Biochemist: The target is a DUF4398 domain-containing protein from Prevotellaceae: MKRKSKYLLSVILSFMSCVAVYSQPDKAQQYLREAEAYNKQAEGYEREAQQLTEKANGYTRQAESYAKKNDYSQSRTYTNWANEALQKAQLRLAWAKEAREKAQMRMRWAEDAMKRK

The starting minibinder is: DDDDSESDRTKALELLAEARELVQLLTKSSGVSDADSAKYQIMFIEIQRGVLKGDVEEAERLVEALKSLA

In silico complex, binder last:
Amino acid sequence: MKRKSKYLLSVILSFMSCVAVYSQPDKAQQYLREAEAYNKQAEGYEREAQQLTEKANGYTRQAESYAKKNDYSQSRTYTNWANEALQKAQLRLAWAKEAREKAQMRMRWAEDAMKRK
Amino acid sequence: DDDDSESDRTKALELLAEARELVQLLTKSSGVSDADSAKYQIMFIEIQRGVLKGDVEEAERLVEALKSLA
């Protein structure tokens, strides 16, 4: 997970007592806004992963071209770059997954806030 | 369900681990040519791409192709 949202340690202690007292629809709306923000963050990571995957596609084509020419040293150079790009893409998708899990959590908090009695 | 995405993640990790072991085995084989080594490395990259795209069936087919070479 990328840095937890905001490092609100000392500010959180002050506002957590306020949040604990509130059980209003306003709170539910705040959680829904937070969910939307996390989903947008995930979309950004997914776009980055797609760009990295396309870069790896280009490197793979080069590796294939060099292998056809029996230039296995250059072919290996390009497969190494493709592997590196794919590892970075995988990391971006993991960050996107974490962001979407946080969005899901905020949705559940919003539901709970709406159901308060 | 919550477990669908975790099940796919487990399958993807297993496919990648299996592919990595197969490529190491094939590349370390006595008498492997540079051409074959390049082929195995490119196949490994294609498996990674399939897993990242969520095309688990394509990745499984490619892993089976590696197995037939081993």

Structural biologist: All the structures and outcomes here are computed predictions, untested by experiment.

Biochemist: The first mutant changes the binder's isoleucine 42 to alanine. What happens?

Structural biologist: Predicted binding is reduced. Ile42, on the binder's second helix, rests against the target's Glu64. Alanine leaves only a methyl group, probably too little to fill that space, and the mutant cannot be placed reliably on the target. The starting design remains the incumbent, our best so far.

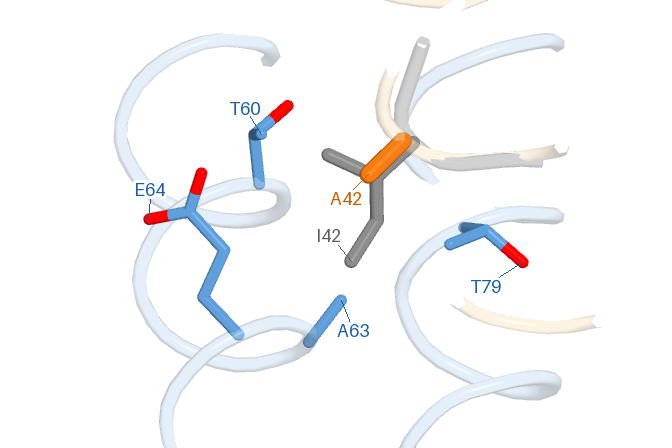
Isoleucine 42 (gray) to alanine (orange), laid onto the earlier design's pose, with target residues Thr60, Ala63, Glu64 and Thr79 in blue. These views use one predicted model apiece and draw its polar contacts as dashes; the text follows the consensus of the predictions, so the two can differ.

Biochemist: What about leucine 16 to arginine, alanine 38 to glycine and leucine 52 to methionine together?

Structural biologist: The combination is predicted to be harmful, so the incumbent stays. Leu16, on the binder's first helix, grazes target Gln90. On its second helix, Ala38 meets target Tyr72, and Leu52 lies against target Leu86 and Gln90. The mutant has no dependable bound position. Glycine may loosen the helix, but no single change can be blamed.

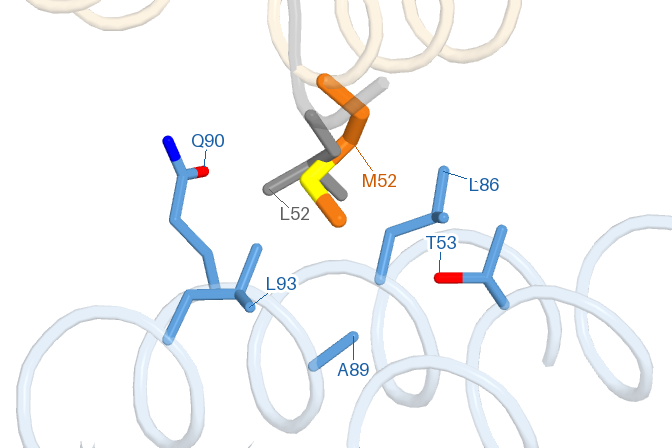
Leucine 52 to methionine, with target residues Thr53, Leu86, Gln90 and Leu93.

Biochemist: And isoleucine 42 to glutamine?

Structural biologist: That reduces predicted binding and is dropped. Where the mutant sits is uncertain, so I can't say whether the contact with target Glu64 survives. Since both small alanine and larger, polar glutamine do worse, I infer that this position needs nonpolar bulk.

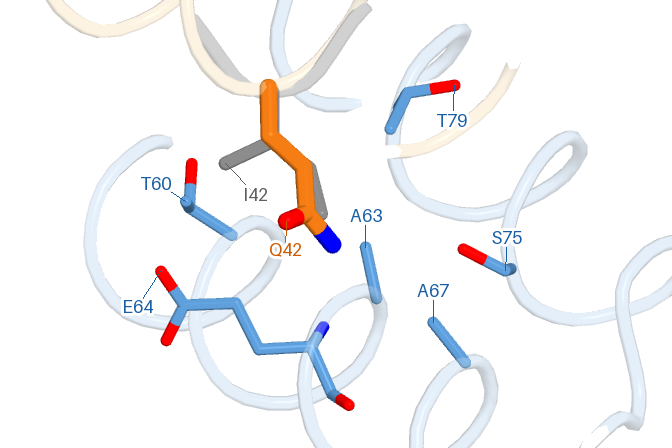
Isoleucine 42 to glutamine, laid onto the earlier design's pose, with target residues Thr60, Ala63, Glu64 and Thr79.

Biochemist: How does aspartate 34 to glycine fare?

Structural biologist: It is predicted to be harmful. Asp34, on the binder's second helix, leans against target Tyr72. Glycine removes that side chain and makes the backbone more flexible, and either could explain why no clear binding arrangement emerges. The incumbent keeps its aspartate.

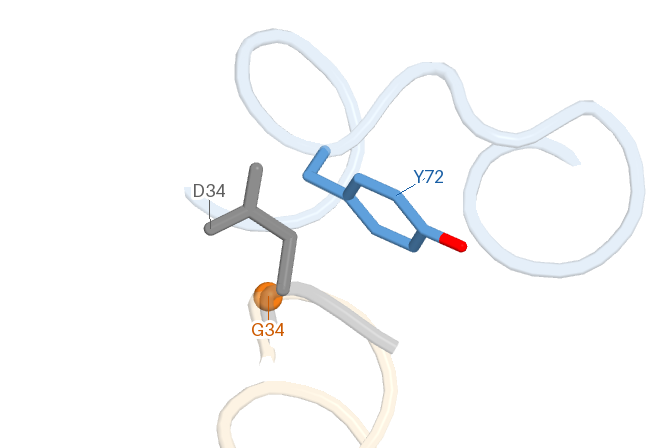
Aspartate 34 to glycine, with target Tyr72.

Biochemist: What does serine 37 to alanine do, on the same helix?

Structural biologist: Predicted binding is essentially unchanged. The serine only brushes target Arg76, and alanine has no lasting contact with the target. Binder Arg49 also loses its contact with target Leu86, apparently at little cost. With no gain, the change is not carried forward.

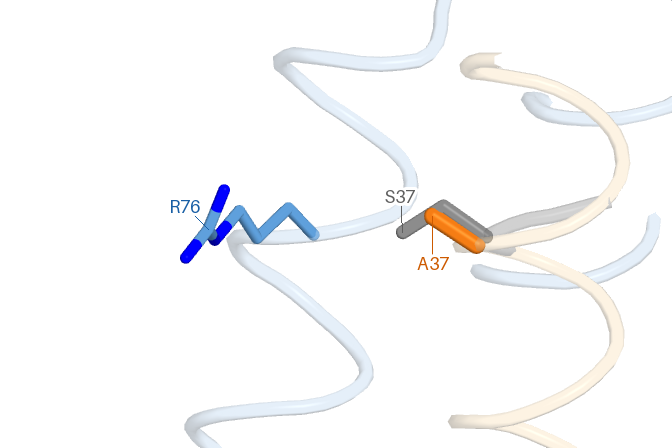
Serine 37 to alanine, with target Arg76.

Biochemist: Suppose we combine aspartate 34 to lysine, alanine 35 to tyrosine and leucine 52 to phenylalanine.

Structural biologist: Predicted binding is reduced, and the incumbent stands. The binder's Asp34 and Ala35 both sit against target Tyr72, while its Leu52 meets target Leu86 and Gln90. A reversed charge and two added rings could disturb both ends of this helix's interface, but the mutant's placement is unreliable and the effects can't be separated.

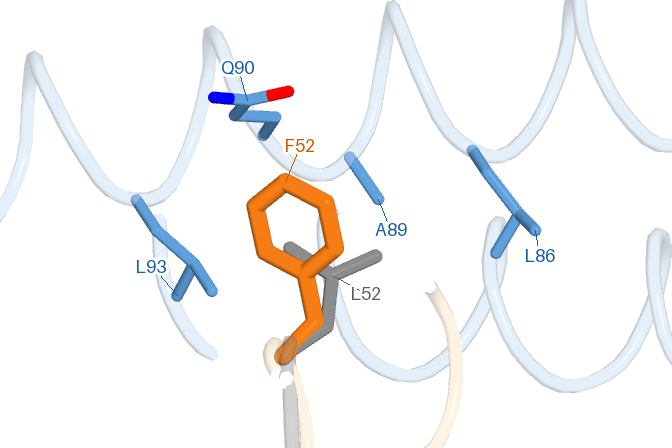
Leucine 52 to phenylalanine, laid onto the earlier design's pose, with target residues Leu86, Ala89, Gln90 and Leu93.

Biochemist: What about glutamate 46 to tyrosine?

Structural biologist: This is predicted to be helpful, and the mutant becomes the incumbent. Glu46, on the binder's second helix, holds a negative charge close to the target's equally negative Glu64. Tyrosine instead hydrogen-bonds to that glutamate and rests against target Thr60, so the gain probably comes from trading repulsion for attraction. Binder Ile45 also shifts a contact from target Thr79 to Asn83.

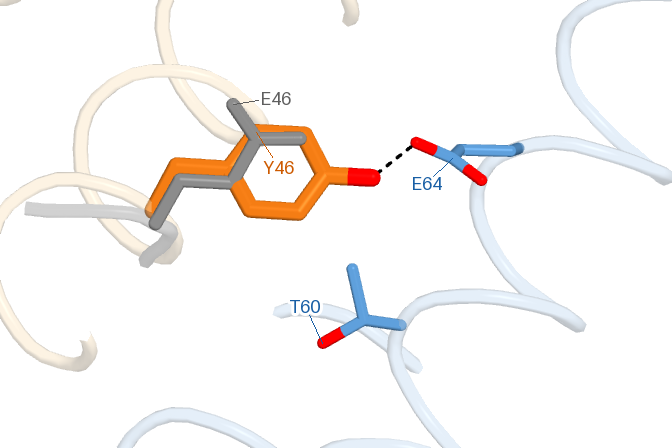
Glutamate 46 to tyrosine, with target residues Thr60 and Glu64.

Biochemist: On that background, what does aspartate 34 to glutamate do?

Structural biologist: It is predicted to be harmless. Glutamate keeps both the negative charge and the contact with target Tyr72. Its extra length brings no evident benefit, so the incumbent retains Asp34.

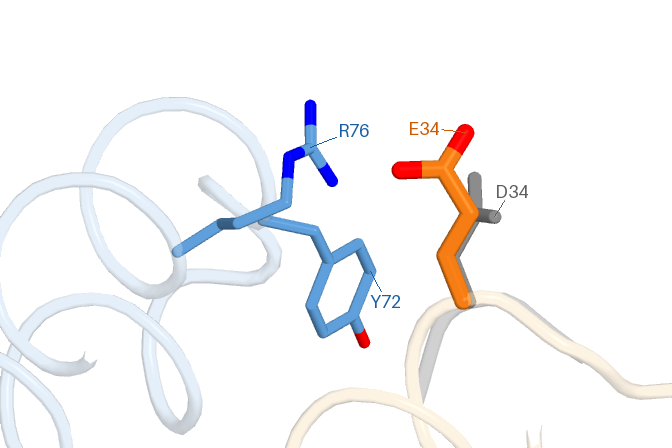
Aspartate 34 to glutamate, with target residues Tyr72 and Arg76.

Biochemist: And next door, alanine 35 to aspartate?

Structural biologist: Predicted binding is sharply reduced. The alanine's methyl group lies against target Tyr72, whereas the mutant has no trustworthy bound arrangement. A larger, charged group would probably have to shed water to fit beside that ring, which is costly. Alanine stays.

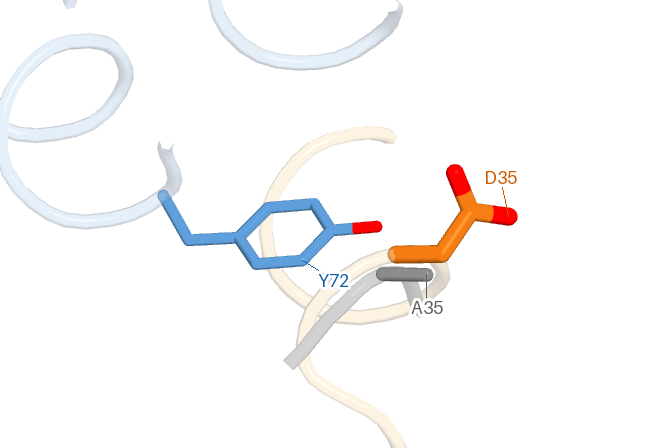
Alanine 35 to aspartate, with target Tyr72.

Biochemist: What does leucine 52 to phenylalanine do by itself?

Structural biologist: Alone, it is predicted to be harmful, and it is set aside. The incumbent's Leu52 contacts target Gln90, but with phenylalanine the binder's position becomes uncertain. The rigid ring may be too bulky here, which suggests that being hydrophobic is not enough.

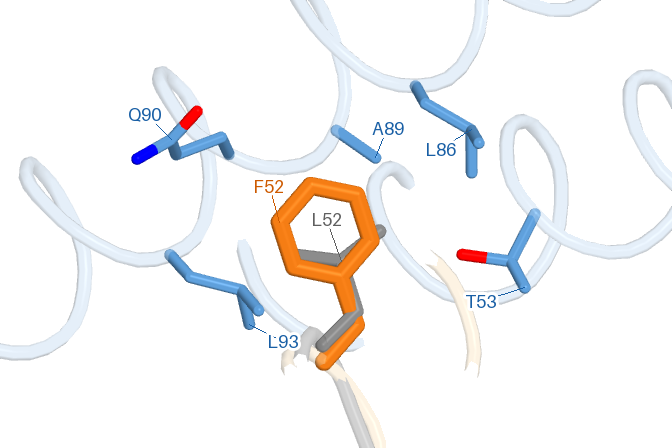
Leucine 52 to phenylalanine, with target residues Thr53, Leu86, Gln90 and Leu93.

Biochemist: How about glutamate 6 to aspartate, on the binder's first helix?

Structural biologist: That leaves predicted binding about the same, and the incumbent holds. The glutamate forms a salt bridge with target Lys97, which the shorter aspartate hardly reaches. This particular bridge seems to contribute little.

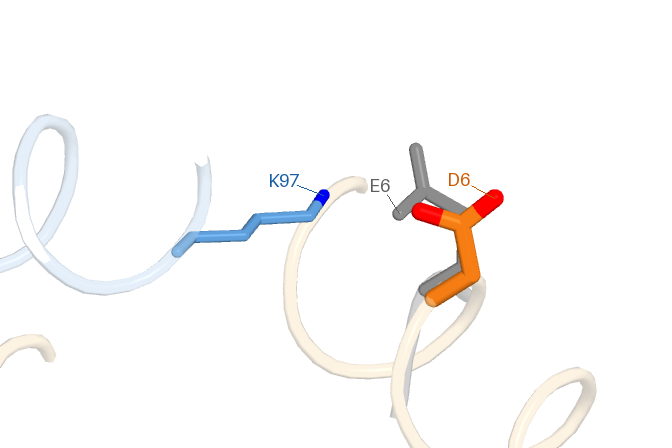
Glutamate 6 to aspartate, with target Lys97.

Biochemist: Back on the second helix, what about isoleucine 45 to leucine?

Structural biologist: Predicted binding is greatly improved, making this the new incumbent. Isoleucine nestles against the target's Thr60, Ala82 and Asn83. Leucine keeps those partners and also reaches target Thr79. The two side chains are the same size, but leucine branches farther from the backbone, which probably fits better between the target's helices. It also generally favors a helical backbone more.

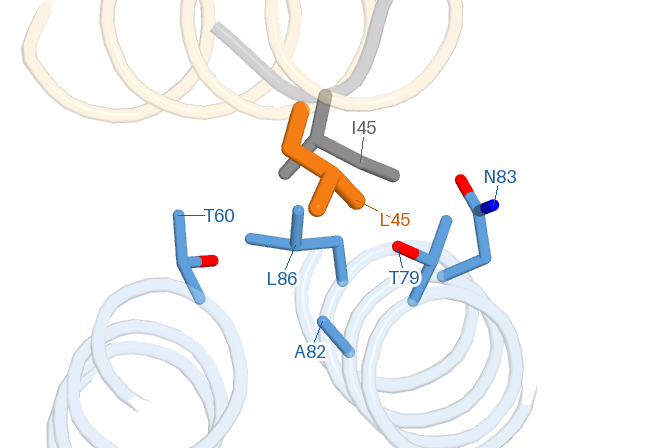
Isoleucine 45 to leucine, with target residues Thr60, Thr79, Ala82, Asn83 and Leu86.

Biochemist: And aspartate 34 to methionine?

Structural biologist: The change is predicted to be very harmful and is discarded. Aspartate sits against target Tyr72, while the methionine mutant finds no convincing position. With glycine also worse and glutamate tolerated, an acidic side chain seems to matter, though the tyrosine contact alone doesn't explain why.

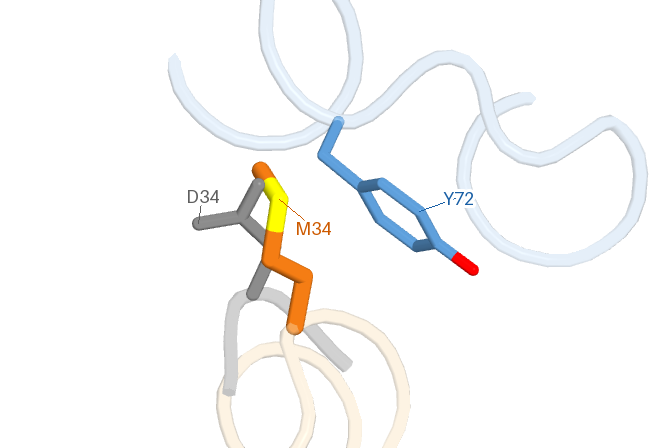
Aspartate 34 to methionine, with target Tyr72.

Biochemist: What happens with phenylalanine 44 to tryptophan?

Structural biologist: Predicted binding is effectively unchanged. From this spot on the binder's second helix, either ring only skims target Asn83, so the larger one appears to add no useful contact. The incumbent keeps phenylalanine.

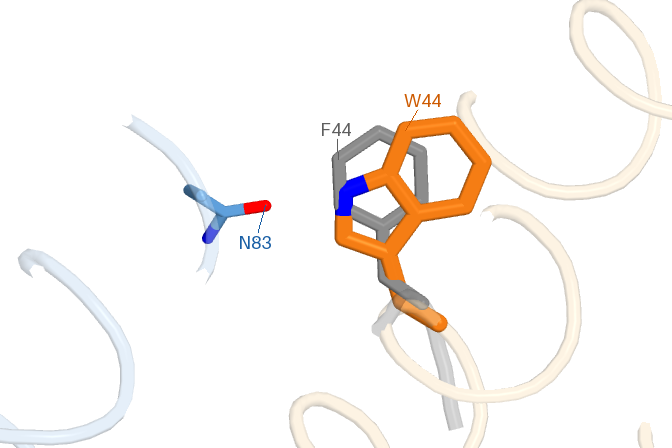
Phenylalanine 44 to tryptophan, with target Asn83.

Biochemist: And arginine 20 to glutamine?

Structural biologist: It is predicted to be harmless, but is not adopted. At this position on the binder's first helix, neither side chain holds a consistent contact with the target, which probably explains why losing the charge matters so little.

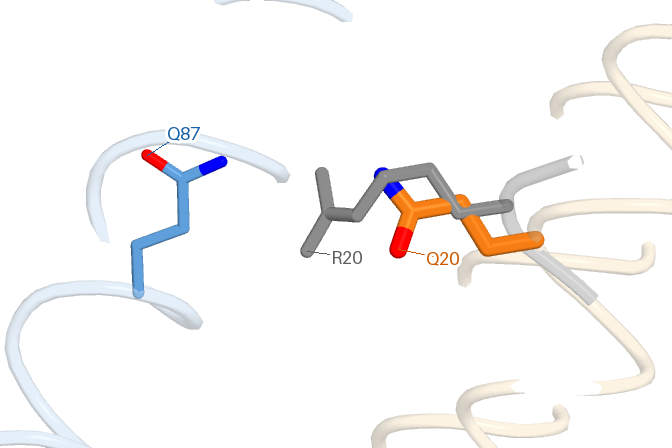
Arginine 20 to glutamine, with target Gln87.

Biochemist: What about arginine 9 to glutamate, arginine 49 to alanine and leucine 52 to isoleucine together?

Structural biologist: Together they improve predicted binding, and all three enter the incumbent. On the binder's first helix, Arg9 puts a positive charge near target Lys97, whereas Glu9 forms a salt bridge with it. On the second, Arg49 grazes target Asn57, and Ala49 lightly touches target Thr53, Asn57 and Leu86. Binder Ile52 keeps leucine's contacts with target Leu86 and Gln90 and adds Thr53 and Leu93. Better charge pairing and a snugger fit are both plausible causes, but none of these changes appears alone, so none can take the credit.

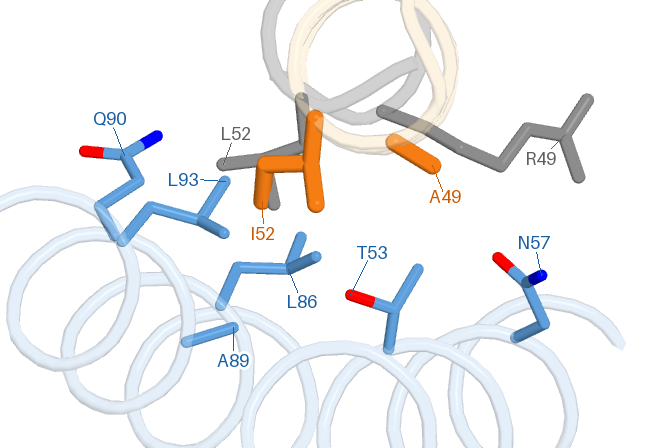
Leucine 52 to isoleucine and arginine 49 to alanine, with target residues Thr53, Asn57, Leu86, Gln90 and Leu93.

Biochemist: How does aspartate 34 to glutamate fare in this incumbent?

Structural biologist: Predicted binding is again about unchanged, so aspartate stays. Glutamate preserves the contact with target Tyr72 and now adds a salt bridge to target Arg76. An extra bridge need not bring a gain, perhaps because water competes for both charges.

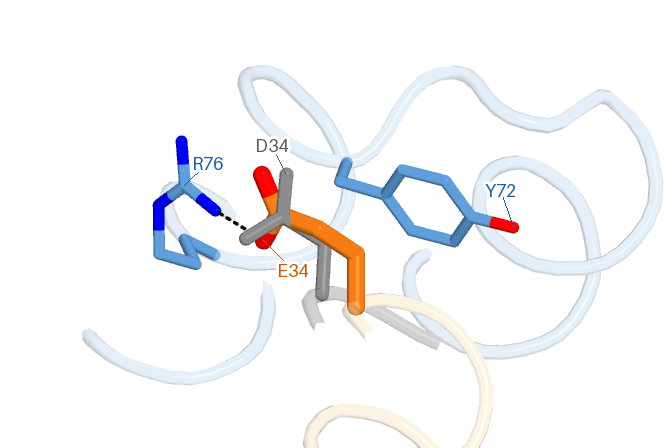
Aspartate 34 to glutamate, with target residues Tyr72 and Arg76.

Biochemist: Which design comes out best overall?

Structural biologist: The one carrying arginine 9 to glutamate, isoleucine 45 to leucine, glutamate 46 to tyrosine, arginine 49 to alanine and leucine 52 to isoleucine. Its predicted binding is greatly improved over the start, and its interface is modelled with confidence. Its sequence is: DDDDSESDETKALELLAEARELVQLLTKSSGVSDADSAKYQIMFLYIQAGVIKGDVEEAERLVEALKSLA

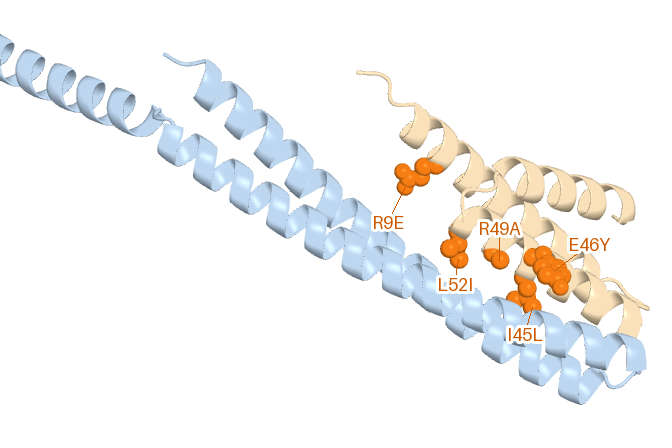
The whole final complex, with the target pale blue, the binder pale orange and side chains that differ from the start as orange spheres.

Biochemist: So what does this target want from a binder?

Structural biologist: The predictions favor an interface carried mainly by the binder's second helix, with well-fitted aliphatic side chains in the middle. Binder Ile42 lies against target Ala63 and Glu64, and binder Leu45 among target Thr60, Thr79, Ala82, Asn83 and Leu86. Beside them, the binder's uncharged Tyr46 gives target Glu64 a hydrogen-bond partner.

At one end, they favor an acidic residue at binder position 34 and a small alanine at 35, both against target Tyr72. At the other, binder Ile52 meets target Thr53, Leu86, Gln90 and Leu93, and Glu9 from the first helix pairs with target Lys97, though these two are supported only as a set with Ala49. The binder's Gln48 hydrogen-bonds to target Asn83 and its Lys53 touches target Thr53, but no mutant tests either.

The changes to avoid, by these predictions, are a small or polar residue at binder position 42, loss of the acid at 34, aspartate at 35 and a bulky ring at 52. Like charges facing the target's Glu64, and possibly its Lys97, also look unfavorable.